Scientist: The target is 3'-phosphatase, 5'-polynucleotide kinase: MSAENSGGLVNYYLVEVKHPQREEQPPYQAECEDIIEALELNFDEANIFKEIWRTARARQGTKKEGNTVLRAAQKIAHYASRILKRAQRNA

The starting nanobody is: QLQLVESGGGLVQAGGSMRLSCAASGFGDILSIGWHRQAPGKQRELVAKIFFEKPLYDDSVKGRFTISRDNTKNTVYLQMNSLKVEDTAVYYCAAKGWTDEGSSRYWGQGTQVTVSS

Computed backbone of the complex, before any changes:
């Protein structure tokens, strides 16, 4: 897939689902926030999810930036640590 | 408790500018906060939002409208430039945030923006 770079107008929180699993569903635009709400993600989960989402969308683009990837990984690790600690307290 | 209060609407000539404000109170962590609008006889539609910290815009307003947030005042702004008659609508502040029972969406009362030719 070639990425579109229209002078900073790319919304990395949208993705096109070109081949939906349901035959009657035409291609559609999925929005990160809608999925967070539909899955009822909590704050830590939502932060991890949106970092994975944005990073994946950025890789589909024509520009890549190492600091952006590192920063996303750091955020994911931070929130995953919060989830782990909570699970450990309840174990 | 949780409140969103809009201000700044009114009458403006086409080509003009206007700034809307939304004061948020009682919110903890916020998933998104921004603006929707509803023109007469039409469905409410997204205009612009800040998703976590990222401003996002509907294509119809890109380049003309700017959303920003002042975290020290817990206030969100919509700067509307190059206004068109088609921008005439009631503008609603909307926010989604986390409560003890999960995320919820809240709406303000709305503020009228009228763009005259």
């Amino acid at each position: 897939m070639s990425a579109e770079n229209s002078g900073g107008l790319v919304n990395y929180y949208l993705v096109e689902v070109k081949h939906p699993q349901r035959e009657e569903q035409p291609p559609y635009q999925a929005e990160c926030e809608d999925i967070i709400e539909a899955l009822e993600l909590n704050f830590d989960e939502a932060n991890i999810f949106k970092e994975i989402w944005r990073t994946a969308r950025a890789r589909q683009g024509t520009k890549k930036e190492g600091n952006t990837v590192l920063r996303a990984a750091q955020k994911i690790a931070h929130y995953a640590s919060r989830i782990l600690k909570r699970a450990q307290r309840n174990a | 408790q949780l409140q969103l209060v809009e201000s700044g609407g009114g009458l403006v000539q086409a080509g003009g500018s206007m700034r809307l404000s939304c004061a948020a109170s009682g919110f903890g962590d916020i998933l998104s906060i921004g603006w929707h609008r509803q023109a007469p006889g039409k469905q409410r539609e997204l205009v612009a939002k800040i998703f976590f910290e990222k401003p996002l815009y509907d294509d119809s307003v890109k380049g003309r409208f700017t959303i920003s947030r002042d975290n020290t005042k817990n206030t969100v702004y919509l700067q509307m430039n190059s206004l068109k008659v088609e921008d005439t609508a009631v503008y609603y502040c909307a926010a989604k945030g986390w409560t003890d029972e999960g995320s919820s969406r809240y709406w303000g009362q709305g503020t009228q923006v009228t763009v005259s030719s």

Colleague: Every structure and binding outcome here is a prediction; nothing is measured.

Scientist: With residues numbered sequentially along each chain, what does L56V in the binder's CDR2 do?

Colleague: The variant is predicted to bind far worse than the start, our reference. Leu56 rests against the target's Tyr13, while with valine the model finds no reliable placement for the binder. Valine is also hydrophobic, but may be too short to reach the ring.

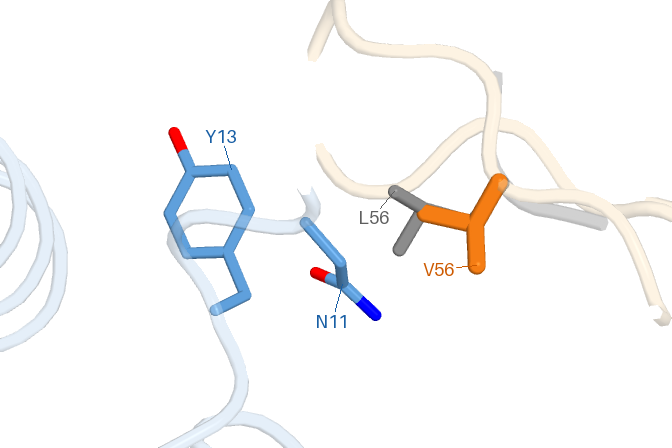
L56V beside target Asn11 and Tyr13, with the old side chain gray, the new one orange and target residues blue. In every panel, a dashed line is a polar contact in that particular model; only those that persist from model to model count as bonds in the text.

Scientist: What about L56T?

Colleague: Predicted affinity again decreases sharply, and the binding mode is uncertain. Threonine has valine's short, branched shape with a polar hydroxyl, so it probably cannot replace leucine against the target's Tyr13 either.

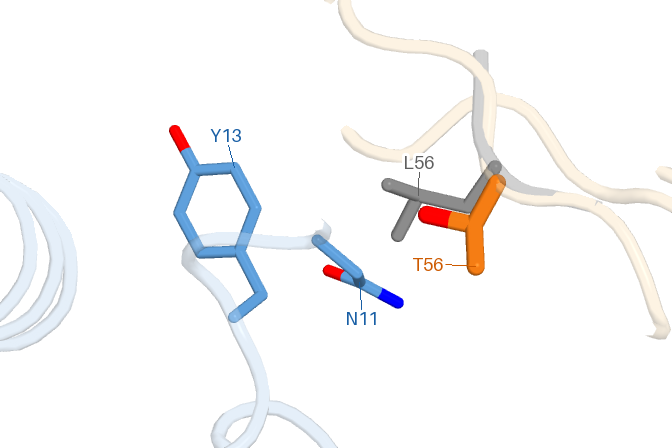
L56T laid onto the reference pose, with target Asn11 and Tyr13.

Scientist: How does W98A in CDR3 fare?

Colleague: It is expected to reduce affinity. Trp98 hydrogen-bonds to the backbone of the target's Leu41 and lies against Asn42, Phe43 and Ala46. Alanine has neither the broad ring nor its hydrogen-bond donor, which may be why this variant has no dependable pose.

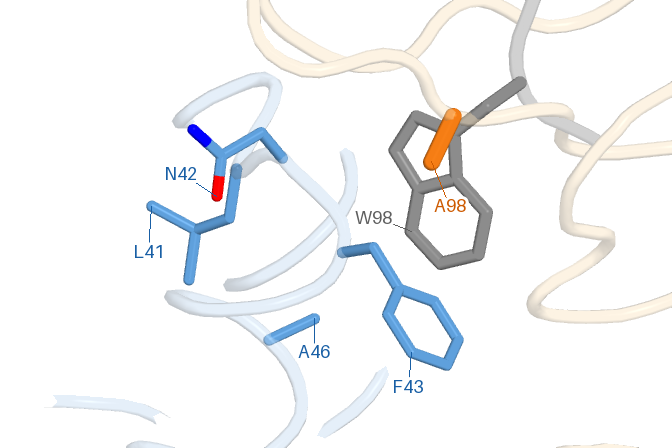
W98A with target Leu41, Asn42, Phe43 and Ala46.

Scientist: And S32Y in CDR1?

Colleague: By the model, that design is much less likely to bind. Ser32 makes a hydrogen bond to the target's Glu33, whereas the tyrosine variant cannot be placed with confidence. Tyrosine keeps a hydroxyl, but on a ring that is plausibly too bulky here.

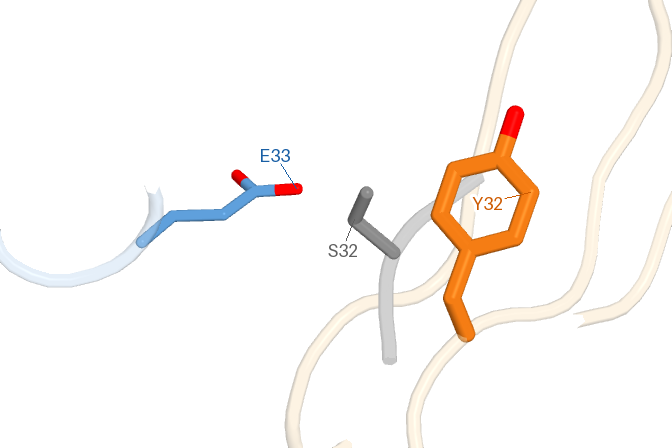
S32Y with target Glu33.

Scientist: Back in CDR2, what happens with L56R?

Colleague: It is predicted to bind far worse, with no trustworthy pose. Arginine is long, so reach alone seems insufficient. Together, the three replacements suggest that the target's Tyr13 favors leucine's combination of length, shape and a nonpolar tip.

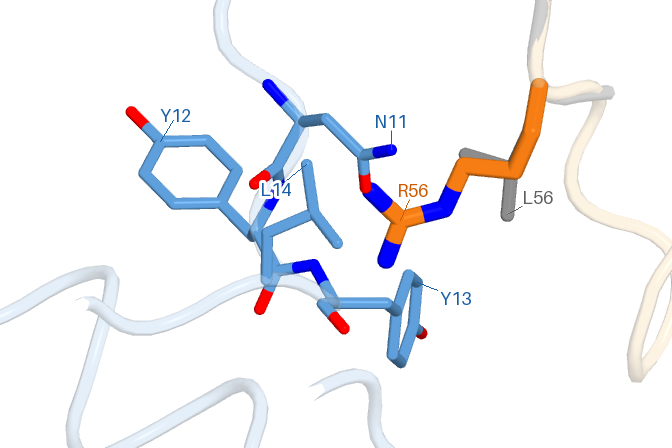
L56R laid onto the reference pose, with target Asn11, Tyr12, Tyr13 and Leu14.

Scientist: What does F52Y do in the same loop?

Colleague: It brings a large decrease in predicted affinity. Phe52 sits against Ala46, Asn47 and Lys50 on a target helix. Tyrosine's extra hydroxyl may lack room or be costly to bury, though the variant's pose is too uncertain to tell.

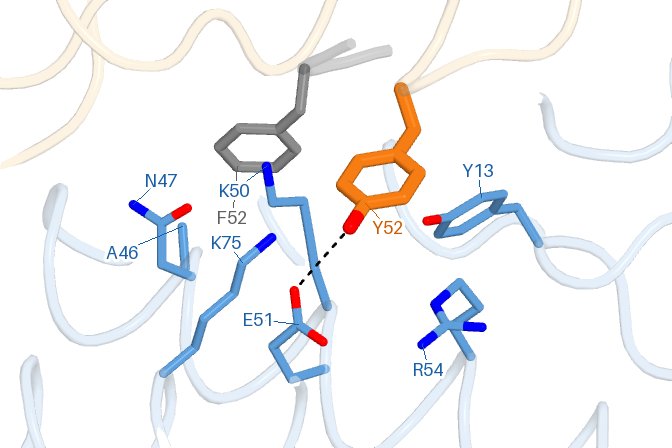
F52Y with target Tyr13, Ala46, Asn47, Lys50 and nearby residues.

Scientist: And next door, F51M?

Colleague: This is expected to reduce affinity greatly. Phe51 nestles among the target's Tyr13, Cys32, Glu33, Ile36 and Lys50, and no convincing complex emerges with methionine. A flexible hydrophobic chain seems a poor stand-in for a flat, rigid ring.

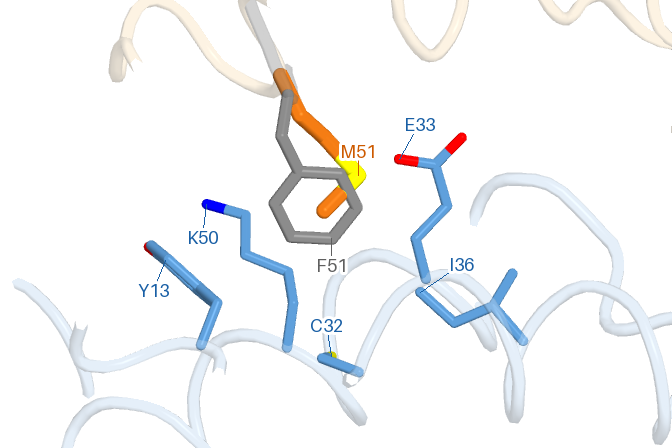
F51M laid onto the reference pose, with target Tyr13, Cys32, Glu33, Ile36 and Lys50.

Scientist: How does F51V compare with the reference?

Colleague: It too is predicted to bind far worse, and its placement is unresolved. Valine would probably leave much of Phe51's space empty. Both substitutions suggest that hydrophobicity is not enough here without the ring's size and shape.

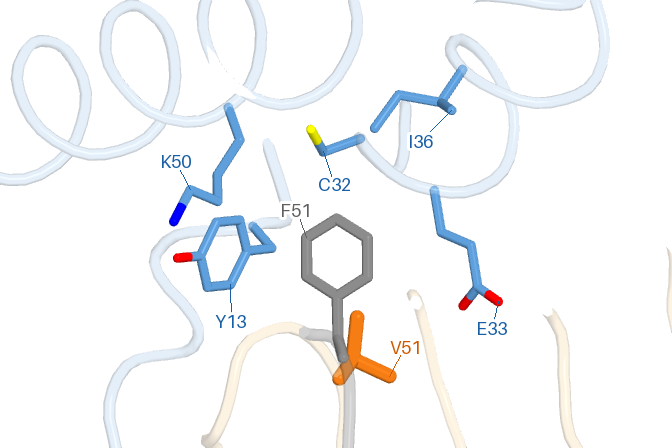
F51V with target Tyr13, Cys32, Glu33, Ile36 and Lys50.

Scientist: What comes of K96L in CDR3?

Colleague: Predicted affinity increases, and this design becomes the reference. Lys96 forms salt bridges with the target's Glu33 and Glu37. Leucine gives those up but still lies against both residues, and also reaches the hydrophobic Ile36.

Elsewhere, the binder's Arg105 gains a salt bridge to Glu33 and contact with Glu37, and its Ser103 gains a backbone hydrogen bond with target Leu41. Binder Leu31 and Lys54 lose their packing against Glu33 and Tyr13, respectively. A plausible reading is that leucine suits the nonpolar part of this helix while arginine takes care of the charges.

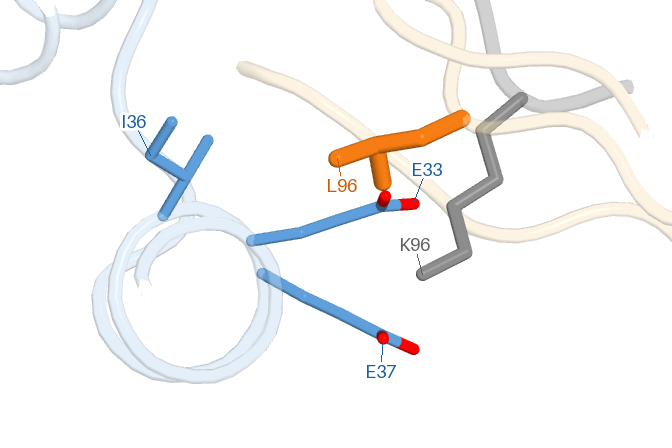
K96L with target Glu33, Ile36 and Glu37.

Scientist: On that background, what does L31H in CDR1 do?

Colleague: Predicted affinity is about the same, so the reference keeps leucine. Leu31 touches the target's Phe43; histidine also reaches Asn42 and Ala46 and hydrogen-bonds to the Leu41 backbone. The pose shifts, giving binder Phe52, Trp98 and Ser103 new contacts, but Trp98 leaves Phe43 and Ser103 loses its backbone bond with Leu41. The gains and losses may cancel.

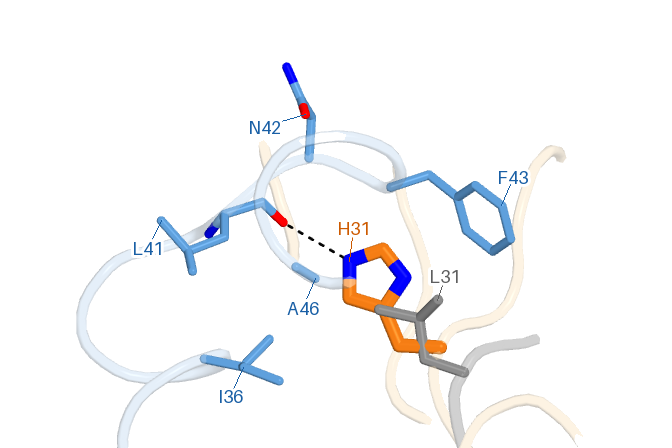
L31H with target Ile36, Leu41, Asn42, Phe43 and Ala46.

Scientist: What about R105K in CDR3?

Colleague: The model makes this variant less likely to bind, and arginine stays. Arg105 forms salt bridges with both Glu33 and Glu37 of the target. Lysine still touches Glu37 but pairs only with Glu33. Arginine's broad guanidinium group appears better able to span two carboxylates.

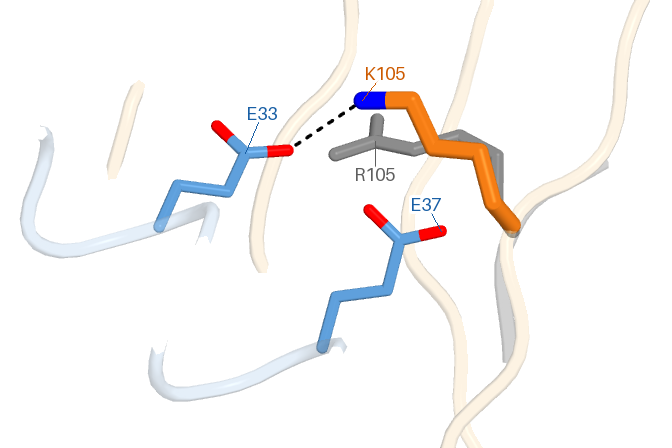
R105K with target Glu33 and Glu37.

Scientist: How does K54D in CDR2 turn out?

Colleague: It is expected to enhance affinity, and joins K96L in the reference. Lys54 only grazes the target's Tyr13. Aspartate packs against that tyrosine, hydrogen-bonds to it, and forms salt bridges with target Arg54 and Lys64. The binder's Glu53 also pairs with Lys64. Reversing the charge likely helps because this part of the target is positive.

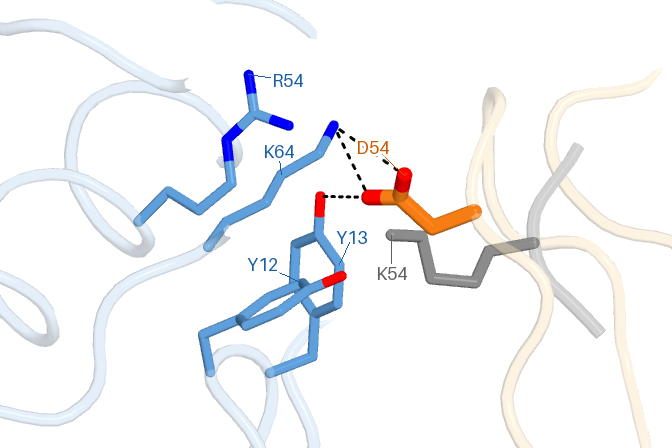
K54D with target Tyr12, Tyr13, Arg54 and Lys64.

Scientist: What does W98A do in this reference?

Colleague: Here it is predicted to bind better, and it is carried forward. By this step Trp98 packs only against the target's Phe43, a contact alanine preserves. Binder Thr99 gains a backbone hydrogen bond with Phe43, and framework Lys62 meets target Ser6, although the salt bridge from binder Glu53 to Lys64 is lost.

The same substitution reduces predicted affinity in the starting design, where tryptophan does more. With K96L+K54D present, the ring seems dispensable, and removing it may let the loop's backbone settle against the target.

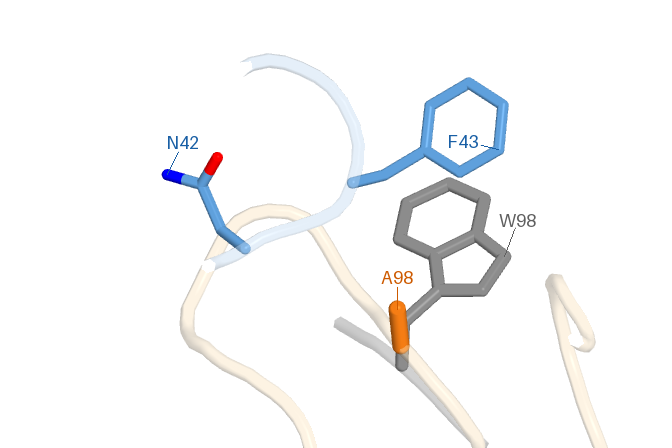
W98A with target Asn42 and Phe43.

Scientist: And G102Q, further along CDR3?

Colleague: Predicted binding is essentially unchanged, and the reference stands. Glycine and glutamine both only skim the target's Glu40, Leu41 and Asn42, so the added side chain apparently finds little to do. Binder Lys62 loses contact with target Ser6 at no evident cost.

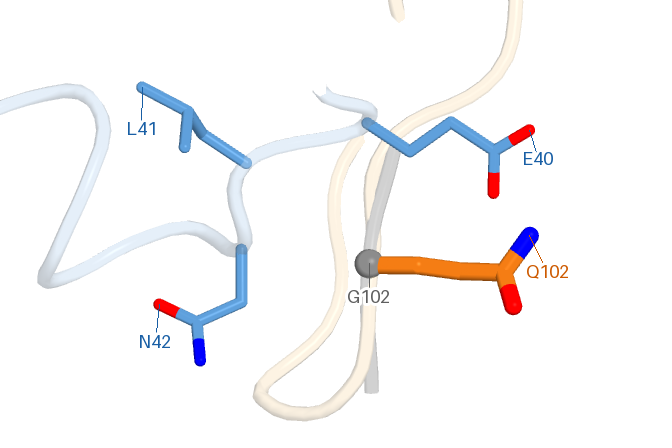
G102Q with target Glu40, Leu41 and Asn42.

Scientist: What happens with its neighbor, S103H?

Colleague: Predicted affinity decreases, so serine is kept. Ser103 hydrogen-bonds with the backbone of the target's Glu40 and Leu41, while histidine holds no stable contact. Binder Leu96 also loses target Ile36, and binder Lys62 loses Gly7. The larger side chain may keep the two backbones from pairing, with effects that spread across the interface.

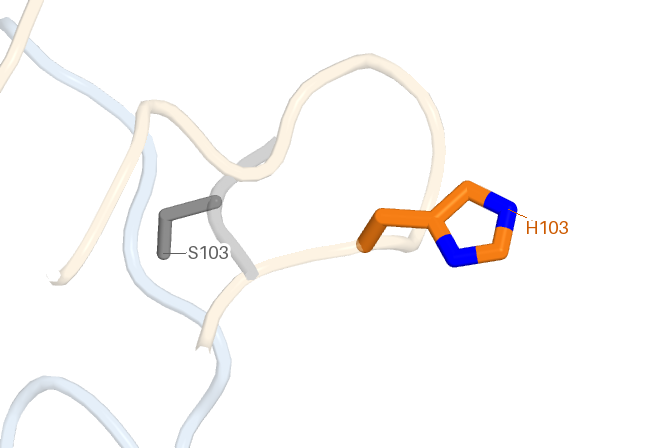
S103H, with the reference binder laid onto the variant's pose.

Scientist: What does D100L do in that loop?

Colleague: It is predicted to bind about as well as the reference, and is not carried forward. Both residues make a backbone hydrogen bond to the target's Asn42 and lean on Arg86. Leucine removes a negative charge close to target Asp44, which might be expected to help; the contacts do not explain why it doesn't.

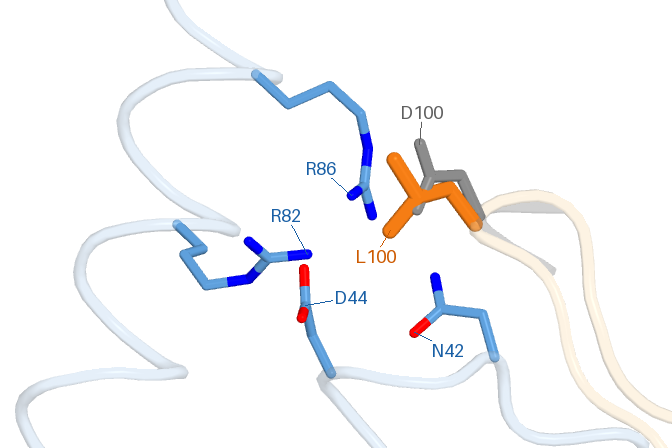
D100L with target Asn42, Asp44, Arg82 and Arg86.

Scientist: Which design ranks highest overall?

Colleague: The one with K54D+K96L+W98A, which has a confidently modelled interface and is predicted to bind far better than the start. Its sequence is: QLQLVESGGGLVQAGGSMRLSCAASGFGDILSIGWHRQAPGKQRELVAKIFFEDPLYDDSVKGRFTISRDNTKNTVYLQMNSLKVEDTAVYYCAALGATDEGSSRYWGQGTQVTVSS

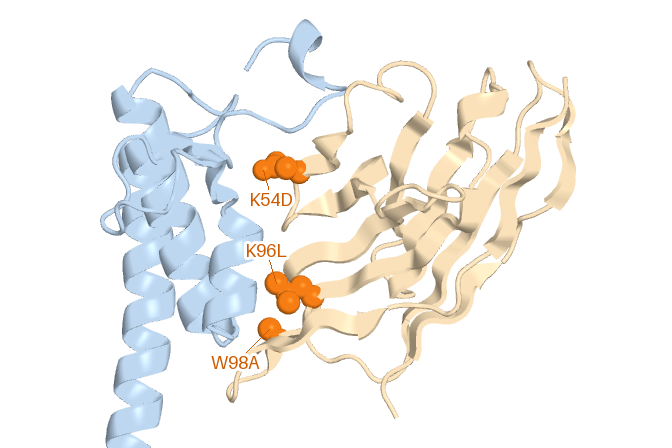
The final complex, with the target pale blue, the binder pale orange and the side chains of K54D+K96L+W98A as orange spheres.

Scientist: So what does this target want from a binder?

Colleague: The predictions favor a closely fitted hydrophobic CDR2: Phe51 between the target's Tyr13 and its helices, Phe52 against Ala46, Asn47 and Lys50, and Leu56 on Tyr13. Beside them, aspartate is preferred to lysine at binder position 54. Its hydrogen bond to Tyr13 persists in the final design, while its salt bridges are less certain there.

Around the target's acidic Glu31, Glu33 and Glu37, the favored binder offers a small hydrogen-bonding Ser32, a bridging Arg105 and a nonpolar Leu96 that reaches Ile36. Its Lys49 also forms salt bridges there, though no substitution tests it. Along target Glu40 to Phe43, the model favors backbone hydrogen bonds from binder Thr99, Asp100 and Ser103, with alanine at position 98 once K96L+K54D is present.

The predictions argue against replacing the binder's Phe51, Phe52 or Leu56 even with the similar residues tried, adding bulk at positions 32 or 103, or trading Arg105 for lysine. Positions 31, 100 and 102 tolerate the substitutions tried, with no predicted gain.